Client: My target is a histidine kinase from Gammaproteobacteria, possibly just one domain of it. Its sequence is: MIIKPNPKQILLVDDDELFLKILTQYLDEAQYSYIACKDSQLAQNYLLQDPDKFFVVLSDRVMPKLHGLQLLTQMKRNALEIPLVLFSGEASKEERCEAIAQGVYDFFYKPISKELLFALLKKIKKQLL

The starting design is a 63-residue minibinder: GERELRRQIADVYRALIRILRLKKAGRLSREERRRYDAEEARLYAEAQRLYREVAAELARRAA

In silico complex, binder last:
């Protein structure tokens, strides 16, 4: 008997509904499973209550309520080892360097191409096997 | 200003969403696919340009 685990999901966190729509269309094309949140506090609740559900968090850098680096801080305080990737359209080079130094898995300027998104996700999923 | 630039970014994203829907919905000739791919690339580059302008505006306000 072969038991297939349920596929883990992507948590998308961004208050920009249009960017989320673009990302979810790409993810649908590649048949990834995901939860998309506009609300960063709701996203934090998902991570704290059901962390094993996710293999990666894709988060905007600056959002109402909780910024992406604050979300990373909360994940670390709760010993969650899920990779967090930040997106931003306007971050300075210094802000990008700071994010990397604080332990984000990777950082991308918006918009991300479909090809880069899929390459990132394949890399992360391979490392979890 | 920043508000206007972000409105333009939203317009670019809406155009991208339309292109993605058209590419998904129809059987496209080779020429049609090339045309939509080119427009997608142009809109992507435009969004990147607009984000750089937002960054420049934010840097001016911080000075």
């Amino acid at each position: 008997m072969i038991i297939k685990p349920n596929p883990k999901q992507i948590l998308l966190v961004d208050d920009d509904e249009l960017f989320l729509k673009i990302l979810t269309q790409y993810l649908d094309e590649a048949q990834y499973s995901y939860i998309a949140c506009k609300d960063s506090q709701l996203a934090q609740n998902y991570l704290l209550q059901d962390p094993d559900k996710f293999f990666v968090v894709l988060s905007d850098r600056v959002m109402p309520k909780l910024h992406g680096l604050q979300l990373l801080t909360q994940m670390k305080r709760n010993a969650l080892e899920i990779p967090l990737v930040l997106f931003s359209g306007e971050a300075s080079k210094e802000e990008r360097c700071e994010a990397i130094a604080q332990g984000v898995y990777d950082f991308f300027y918006k918009p991300i191409s479909k090809e880069l998104l899929f390459a990132l996700l394949k890399k992360i999923k391979k490392q979890l096997l | 200003g920043e508000r206007e630039l972000r409105r333009q970014i939203a317009d670019v994203y809406r155009a991208l969403i339309r292109i993605l829907r058209l590419k998904k919905a129809g059987r496209l000739s080779r020429e049609e696919r090339r045309r939509y791919d080119a427009e997608e690339a142009r809109l992507y580059a435009e969004a990147q340009r607009l984000y750089r302008e937002v960054a420049a505006e934010l840097a001016r306000r911080a000075a």

Where does it sit on the target?

Consultant: Its first helix lies against a target helix bearing Leu18, Phe19, Lys21, Ile22, Gln25 and Tyr26. Its second helix reaches the target loops around Glu90 and Pro111. Nothing here is measured in a lab: the structures are predicted, and each effect is judged by the prediction model's interface score.

Client: Taking the start as the baseline, what does Y13L do?

Consultant: Predicted binding is essentially unchanged, and the baseline stays. In the binder's first helix, Tyr13 touches the target's Asp16, Leu18, Phe19 and Ile22. Leucine keeps only Leu18 and Ile22, while binder Tyr51 picks up target Pro111. A smaller hydrophobic side chain seems to be enough here.

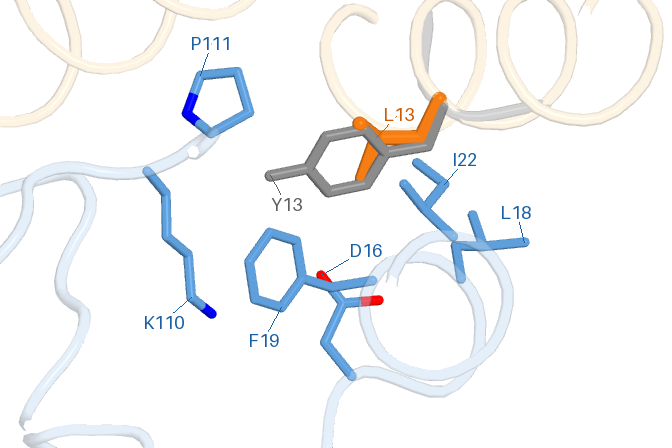
Y13L is shown with the old side chain in gray, the new one in orange, and target Asp16, Leu18, Phe19, Ile22, Lys110 and Pro111 in blue. In every panel, a dashed line is a polar contact in that particular model; a bond that most other predictions lack is treated as absent in the text.

Client: What about L16D together with L20S?

Consultant: The modelled interface deteriorates sharply, so neither is kept. In the baseline's first helix, Leu16 rests against target Ile22, and Leu20 against target Gln25 and Tyr26. The variant cannot be placed reliably on the target. Putting a carboxylate beside hydrophobic Ile22 is a plausible cost, but the effects of the two mutations cannot be separated.

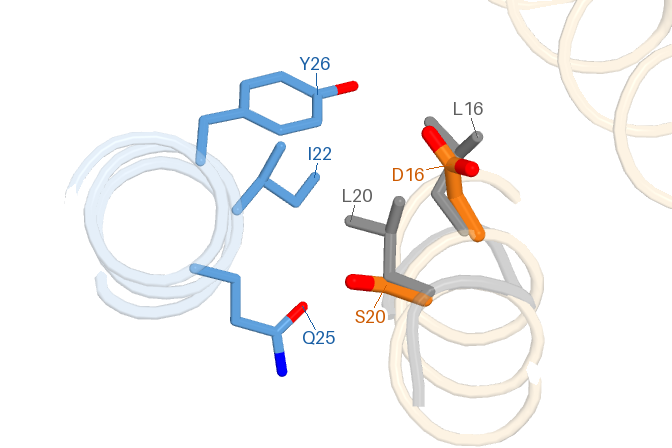
L16D and L20S are superimposed on the baseline's pose beside target Ile22, Gln25 and Tyr26.

Client: And L16I alone?

Consultant: This variant is a better predicted binder and becomes the baseline. Isoleucine meets target Ile22 just as leucine does, while binder Tyr44 loses its packing against target Ile112 and Ser113. The differently branched side chain may fit Ile22 more snugly, though the contacts do not explain the gain.

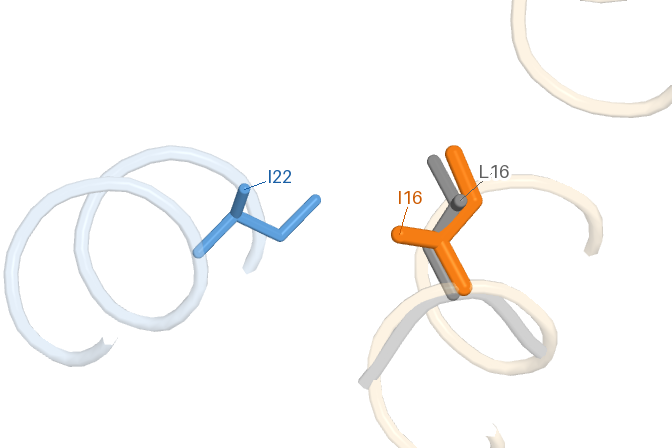
L16I is shown next to target Ile22.

Client: How does I17E combined with Y51H fare?

Consultant: The modelled interface improves, and both mutations join the baseline. In the binder's first helix, Ile17 touches target Leu18, Lys21 and Ile22; glutamate keeps Lys21 and hydrogen bonds to target Gln25. In the second helix, histidine preserves tyrosine's contacts with target Gly89 and Lys110 and adds a hydrogen bond to target Glu90.

Elsewhere, binder Tyr13 reaches target Pro111. Binder Arg21 gains a backbone hydrogen bond to target Gln25 and no longer sits close to the like charge of target Lys21. Both mutations appear to give polar target residues suitable partners, but neither can take the credit alone.

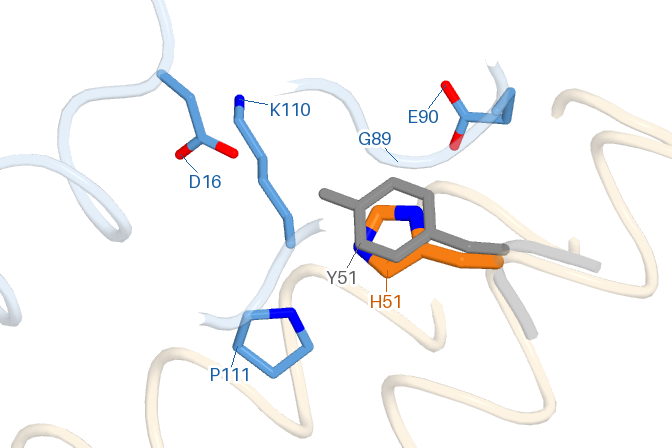
Y51H is shown among target Asp16, Gly89, Glu90, Lys110 and Pro111.

Client: What happens with I9R?

Consultant: Predicted binding is much weaker, so the binder keeps Ile9. That first-helix residue has no consistent contact with the target. Arginine forms a salt bridge to target Glu90, but binder His51 loses its hydrogen bond to the same residue. The two may compete, or isoleucine may help hold the binder's helices together. A new salt bridge need not be a net gain.

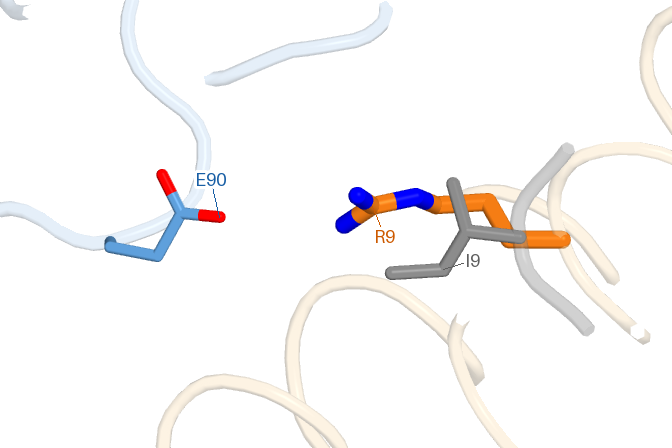
I9R is shown with target Glu90.

Client: And L58K?

Consultant: It is far inferior by the score and is set aside. Leu58, late in the binder's second helix, leans on target Glu90. Lysine might look like a natural partner for that acid, yet the prediction settles on no dependable binding arrangement, leaving no new contacts to explain the loss.

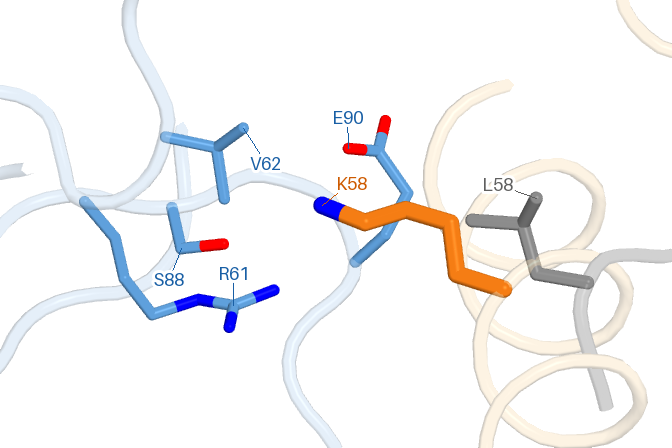
L58K is overlaid on the baseline's pose near target Arg61, Val62, Ser88 and Glu90.

Client: What does A55H do, a turn away on that helix?

Consultant: It makes a much poorer predicted binder, and alanine stays. Binder Ala55 touches target Glu90; histidine keeps that contact and also reaches target Ser92. The contacts show no obvious fault, although a rigid polar ring may be hard to accommodate against this loop.

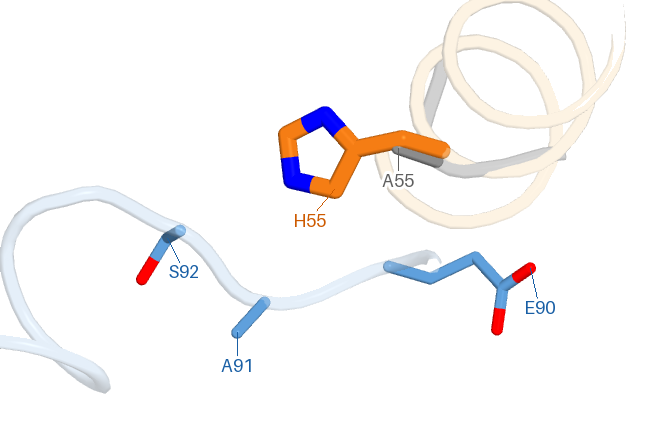
A55H is shown beside target Glu90, Ala91 and Ser92.

Client: How about E17L?

Consultant: The modelled interface deteriorates, so the baseline retains Glu17. Leucine touches target Leu18, Lys21 and Ile22, as the original isoleucine does. However, target Gln25 loses both its hydrogen bond with the glutamate and the backbone hydrogen bond from binder Arg21. This suggests that those polar links are worth more here than extra hydrophobic contact.

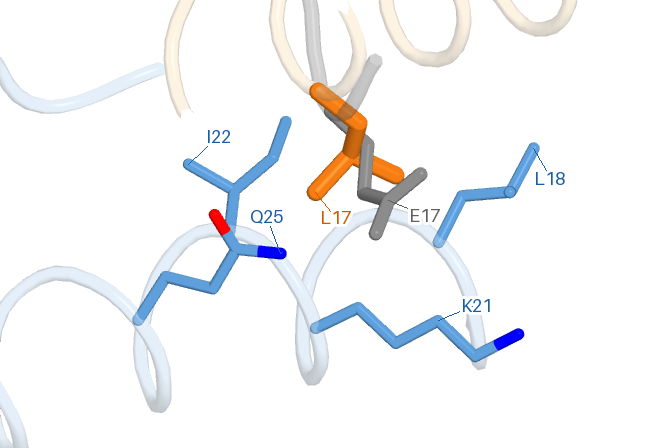
E17L is shown with target Leu18, Lys21, Ile22 and Gln25.

Client: What is the effect of Y44I?

Consultant: Predicted binding is stronger, making this variant the baseline. Before the mutation, Tyr44 in the binder's second helix lies against target Pro111 and hydrogen bonds to target Tyr26 and the backbone of Ile112. Isoleucine keeps only the proline contact, but its neighbours do more: binder Glu40 now packs against target Tyr26, and binder Gln48 hydrogen bonds to the Pro111 backbone. The smaller side chain may let the helix settle better, apparently outweighing a new approach of binder Lys23 to the like charge of target Lys114.

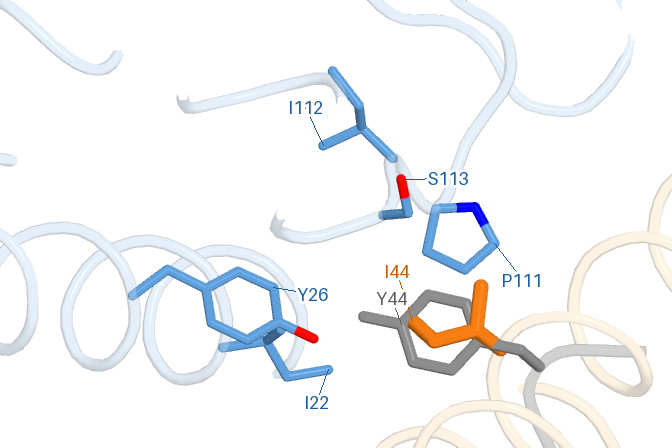
Y44I is shown among target Ile22, Tyr26, Pro111, Ile112 and Ser113.

Client: And H51S?

Consultant: By the score it is greatly inferior, and the baseline stands. Binder His51 touches target Gly89 and Lys110 and hydrogen bonds to Glu90, whereas serine reaches only Gly89. Serine can form hydrogen bonds too, but it is probably too short to span these target loops.

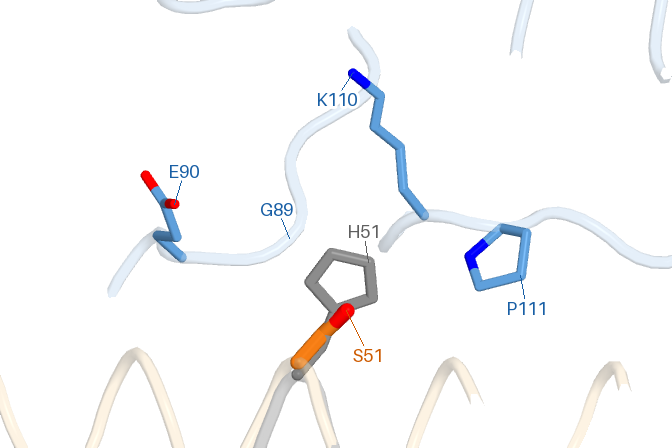
H51S is shown with target Gly89, Glu90, Lys110 and Pro111.

Client: What about L20N?

Consultant: The modelled interface holds about level, and the mutation is not carried forward. Binder Leu20 contacts target Ile22, Gln25 and Tyr26, while asparagine keeps only Gln25. The backbone hydrogen bond to that glutamine passes from binder Arg21 to binder Glu17. Leucine's wider hydrophobic contact thus seems dispensable when a neutral residue of similar size replaces it.

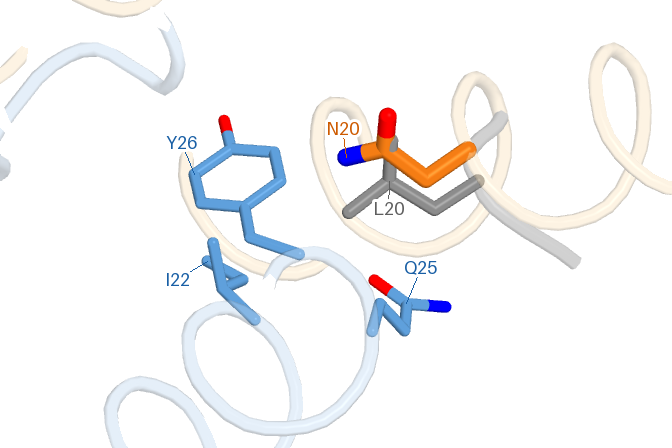
L20N is shown beside target Ile22, Gln25 and Tyr26.

Client: How does Y13W compare?

Consultant: It is a far poorer predicted binder, so tyrosine remains. Binder Tyr13 nestles among target Leu18, Phe19, Ile22 and Pro111, but with tryptophan the binder's placement becomes uncertain. Given that leucine is tolerated in the starting design, the larger double ring may simply exceed the available space.

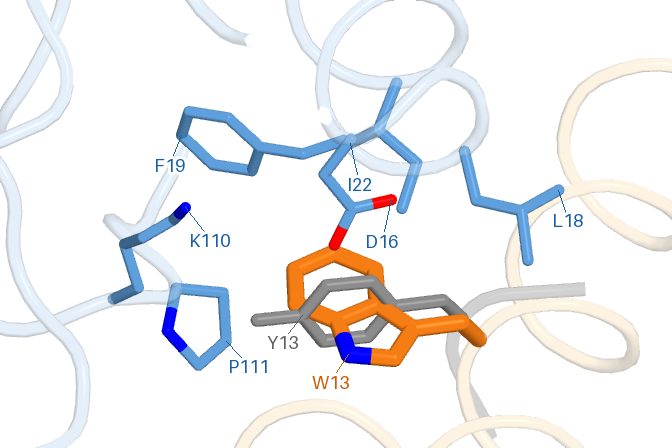
Y13W is shown with target Asp16, Leu18, Phe19, Ile22, Lys110 and Pro111.

Client: What does A55L give?

Consultant: There is no real change in predicted binding, and the baseline keeps Ala55. Leucine retains the contact with target Glu90 and adds target Ala91, while binder Leu58 loses touch with Glu90, perhaps an even trade. Since leucine fits, histidine's difficulty here is more likely about shape or polarity than bulk alone.

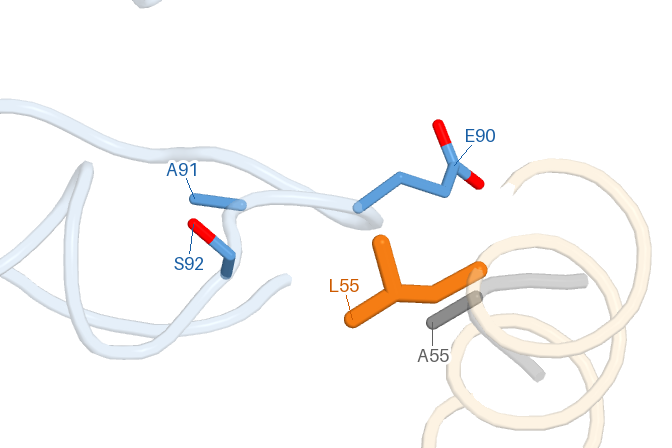
A55L is shown next to target Glu90, Ala91 and Ser92.

Client: And L20R?

Consultant: The modelled interface deteriorates severely, and the mutation is dropped. Where binder Leu20 lies against target Ile22, Gln25 and Tyr26, the arginine variant offers no trustworthy arrangement to inspect. Asparagine is tolerated at this position, so length or positive charge is a likelier cause than polarity itself.

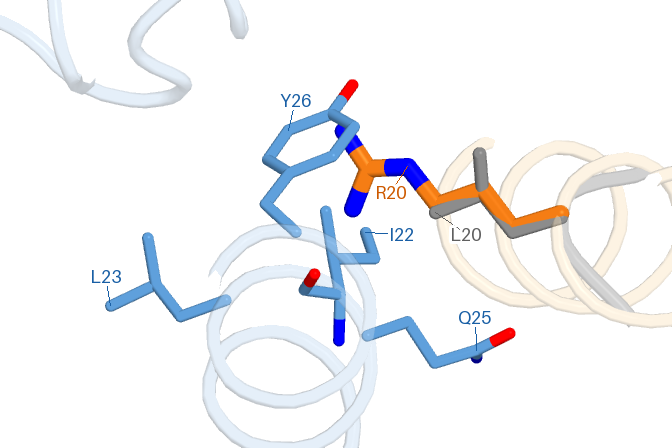
L20R is placed on the baseline's pose near target Ile22, Leu23, Gln25 and Tyr26.

Client: What happens with H51R?

Consultant: Predicted binding is weaker, so the binder keeps His51. Arginine preserves the contacts with target Gly89 and Lys110, and replaces the hydrogen bond to Glu90 with salt bridges to target Asp16 and Glu90. It also brings its positive charge close to Lys110. That repulsion, along with the cost of pinning down a flexible side chain, may outweigh the salt bridges.

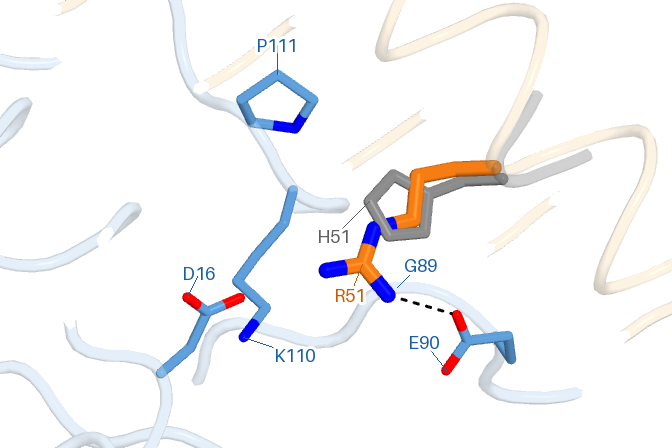
H51R is shown among target Asp16, Gly89, Glu90, Lys110 and Pro111.

Client: How about E17Q with I44V?

Consultant: The pair is inferior by the score and is not adopted. Binder Gln17 still touches target Lys21, adds Ile22 and hydrogen bonds to the Leu18 backbone, but target Gln25 loses its hydrogen bonds with binder positions 17 and 21. Binder Val44 only grazes target Tyr26, Pro111 and Ser113, whereas isoleucine sits against Pro111. Either mutation, or both, could be responsible.

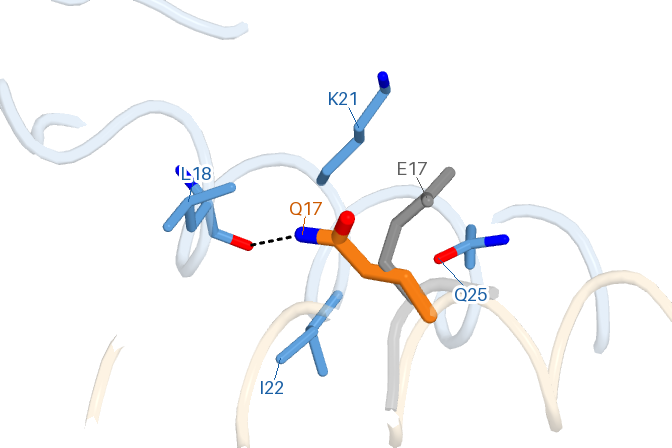
E17Q is shown with target Leu18, Lys21, Ile22 and Gln25.

Client: Which design comes out best overall?

Consultant: The one carrying L16I, I17E, Y44I and Y51H. It is a far better predicted binder than the start, and its interface is modelled with confidence. Its sequence is: GERELRRQIADVYRAIERILRLKKAGRLSREERRRYDAEEARLIAEAQRLHREVAAELARRAA

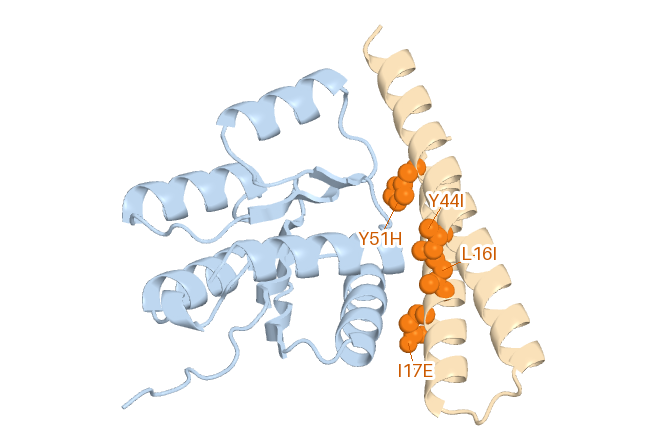
The whole final complex is shown with the target in pale blue, the binder in pale orange, and the side chains that differ from the start as orange spheres.

Client: So what does this target want from a binder?

Consultant: Along the target helix, the predictions favor moderately sized hydrophobic side chains with a polar partner beside them. On the binder, that means tyrosine or leucine at 13, isoleucine at 16 against target Ile22, and glutamate at 17 to hydrogen bond with target Gln25. Binder position 20 accepts a medium-sized neutral residue, either leucine or asparagine.

At the loops, they favor binder Ile44 against target Pro111, supported by binder Ala47 and Gln48, and binder His51 spanning target Gly89, Glu90 and Lys110. The binder's Arg6 forms a salt bridge with Glu90, and its Val54, Ala55 and Leu58 lie against that same residue, with leucine also tolerated at 55.

The predictions argue against adding positive charge at binder positions 9, 20, 51 or 58, even where a salt bridge is on offer. They also disfavor tryptophan at 13, leucine at 17, serine at 51, histidine at 55, and the pairs L16D with L20S and E17Q with I44V. On this surface, they tend to reward a close fit and intact hydrogen bonds to target Gln25 and Glu90 over added bulk or charge.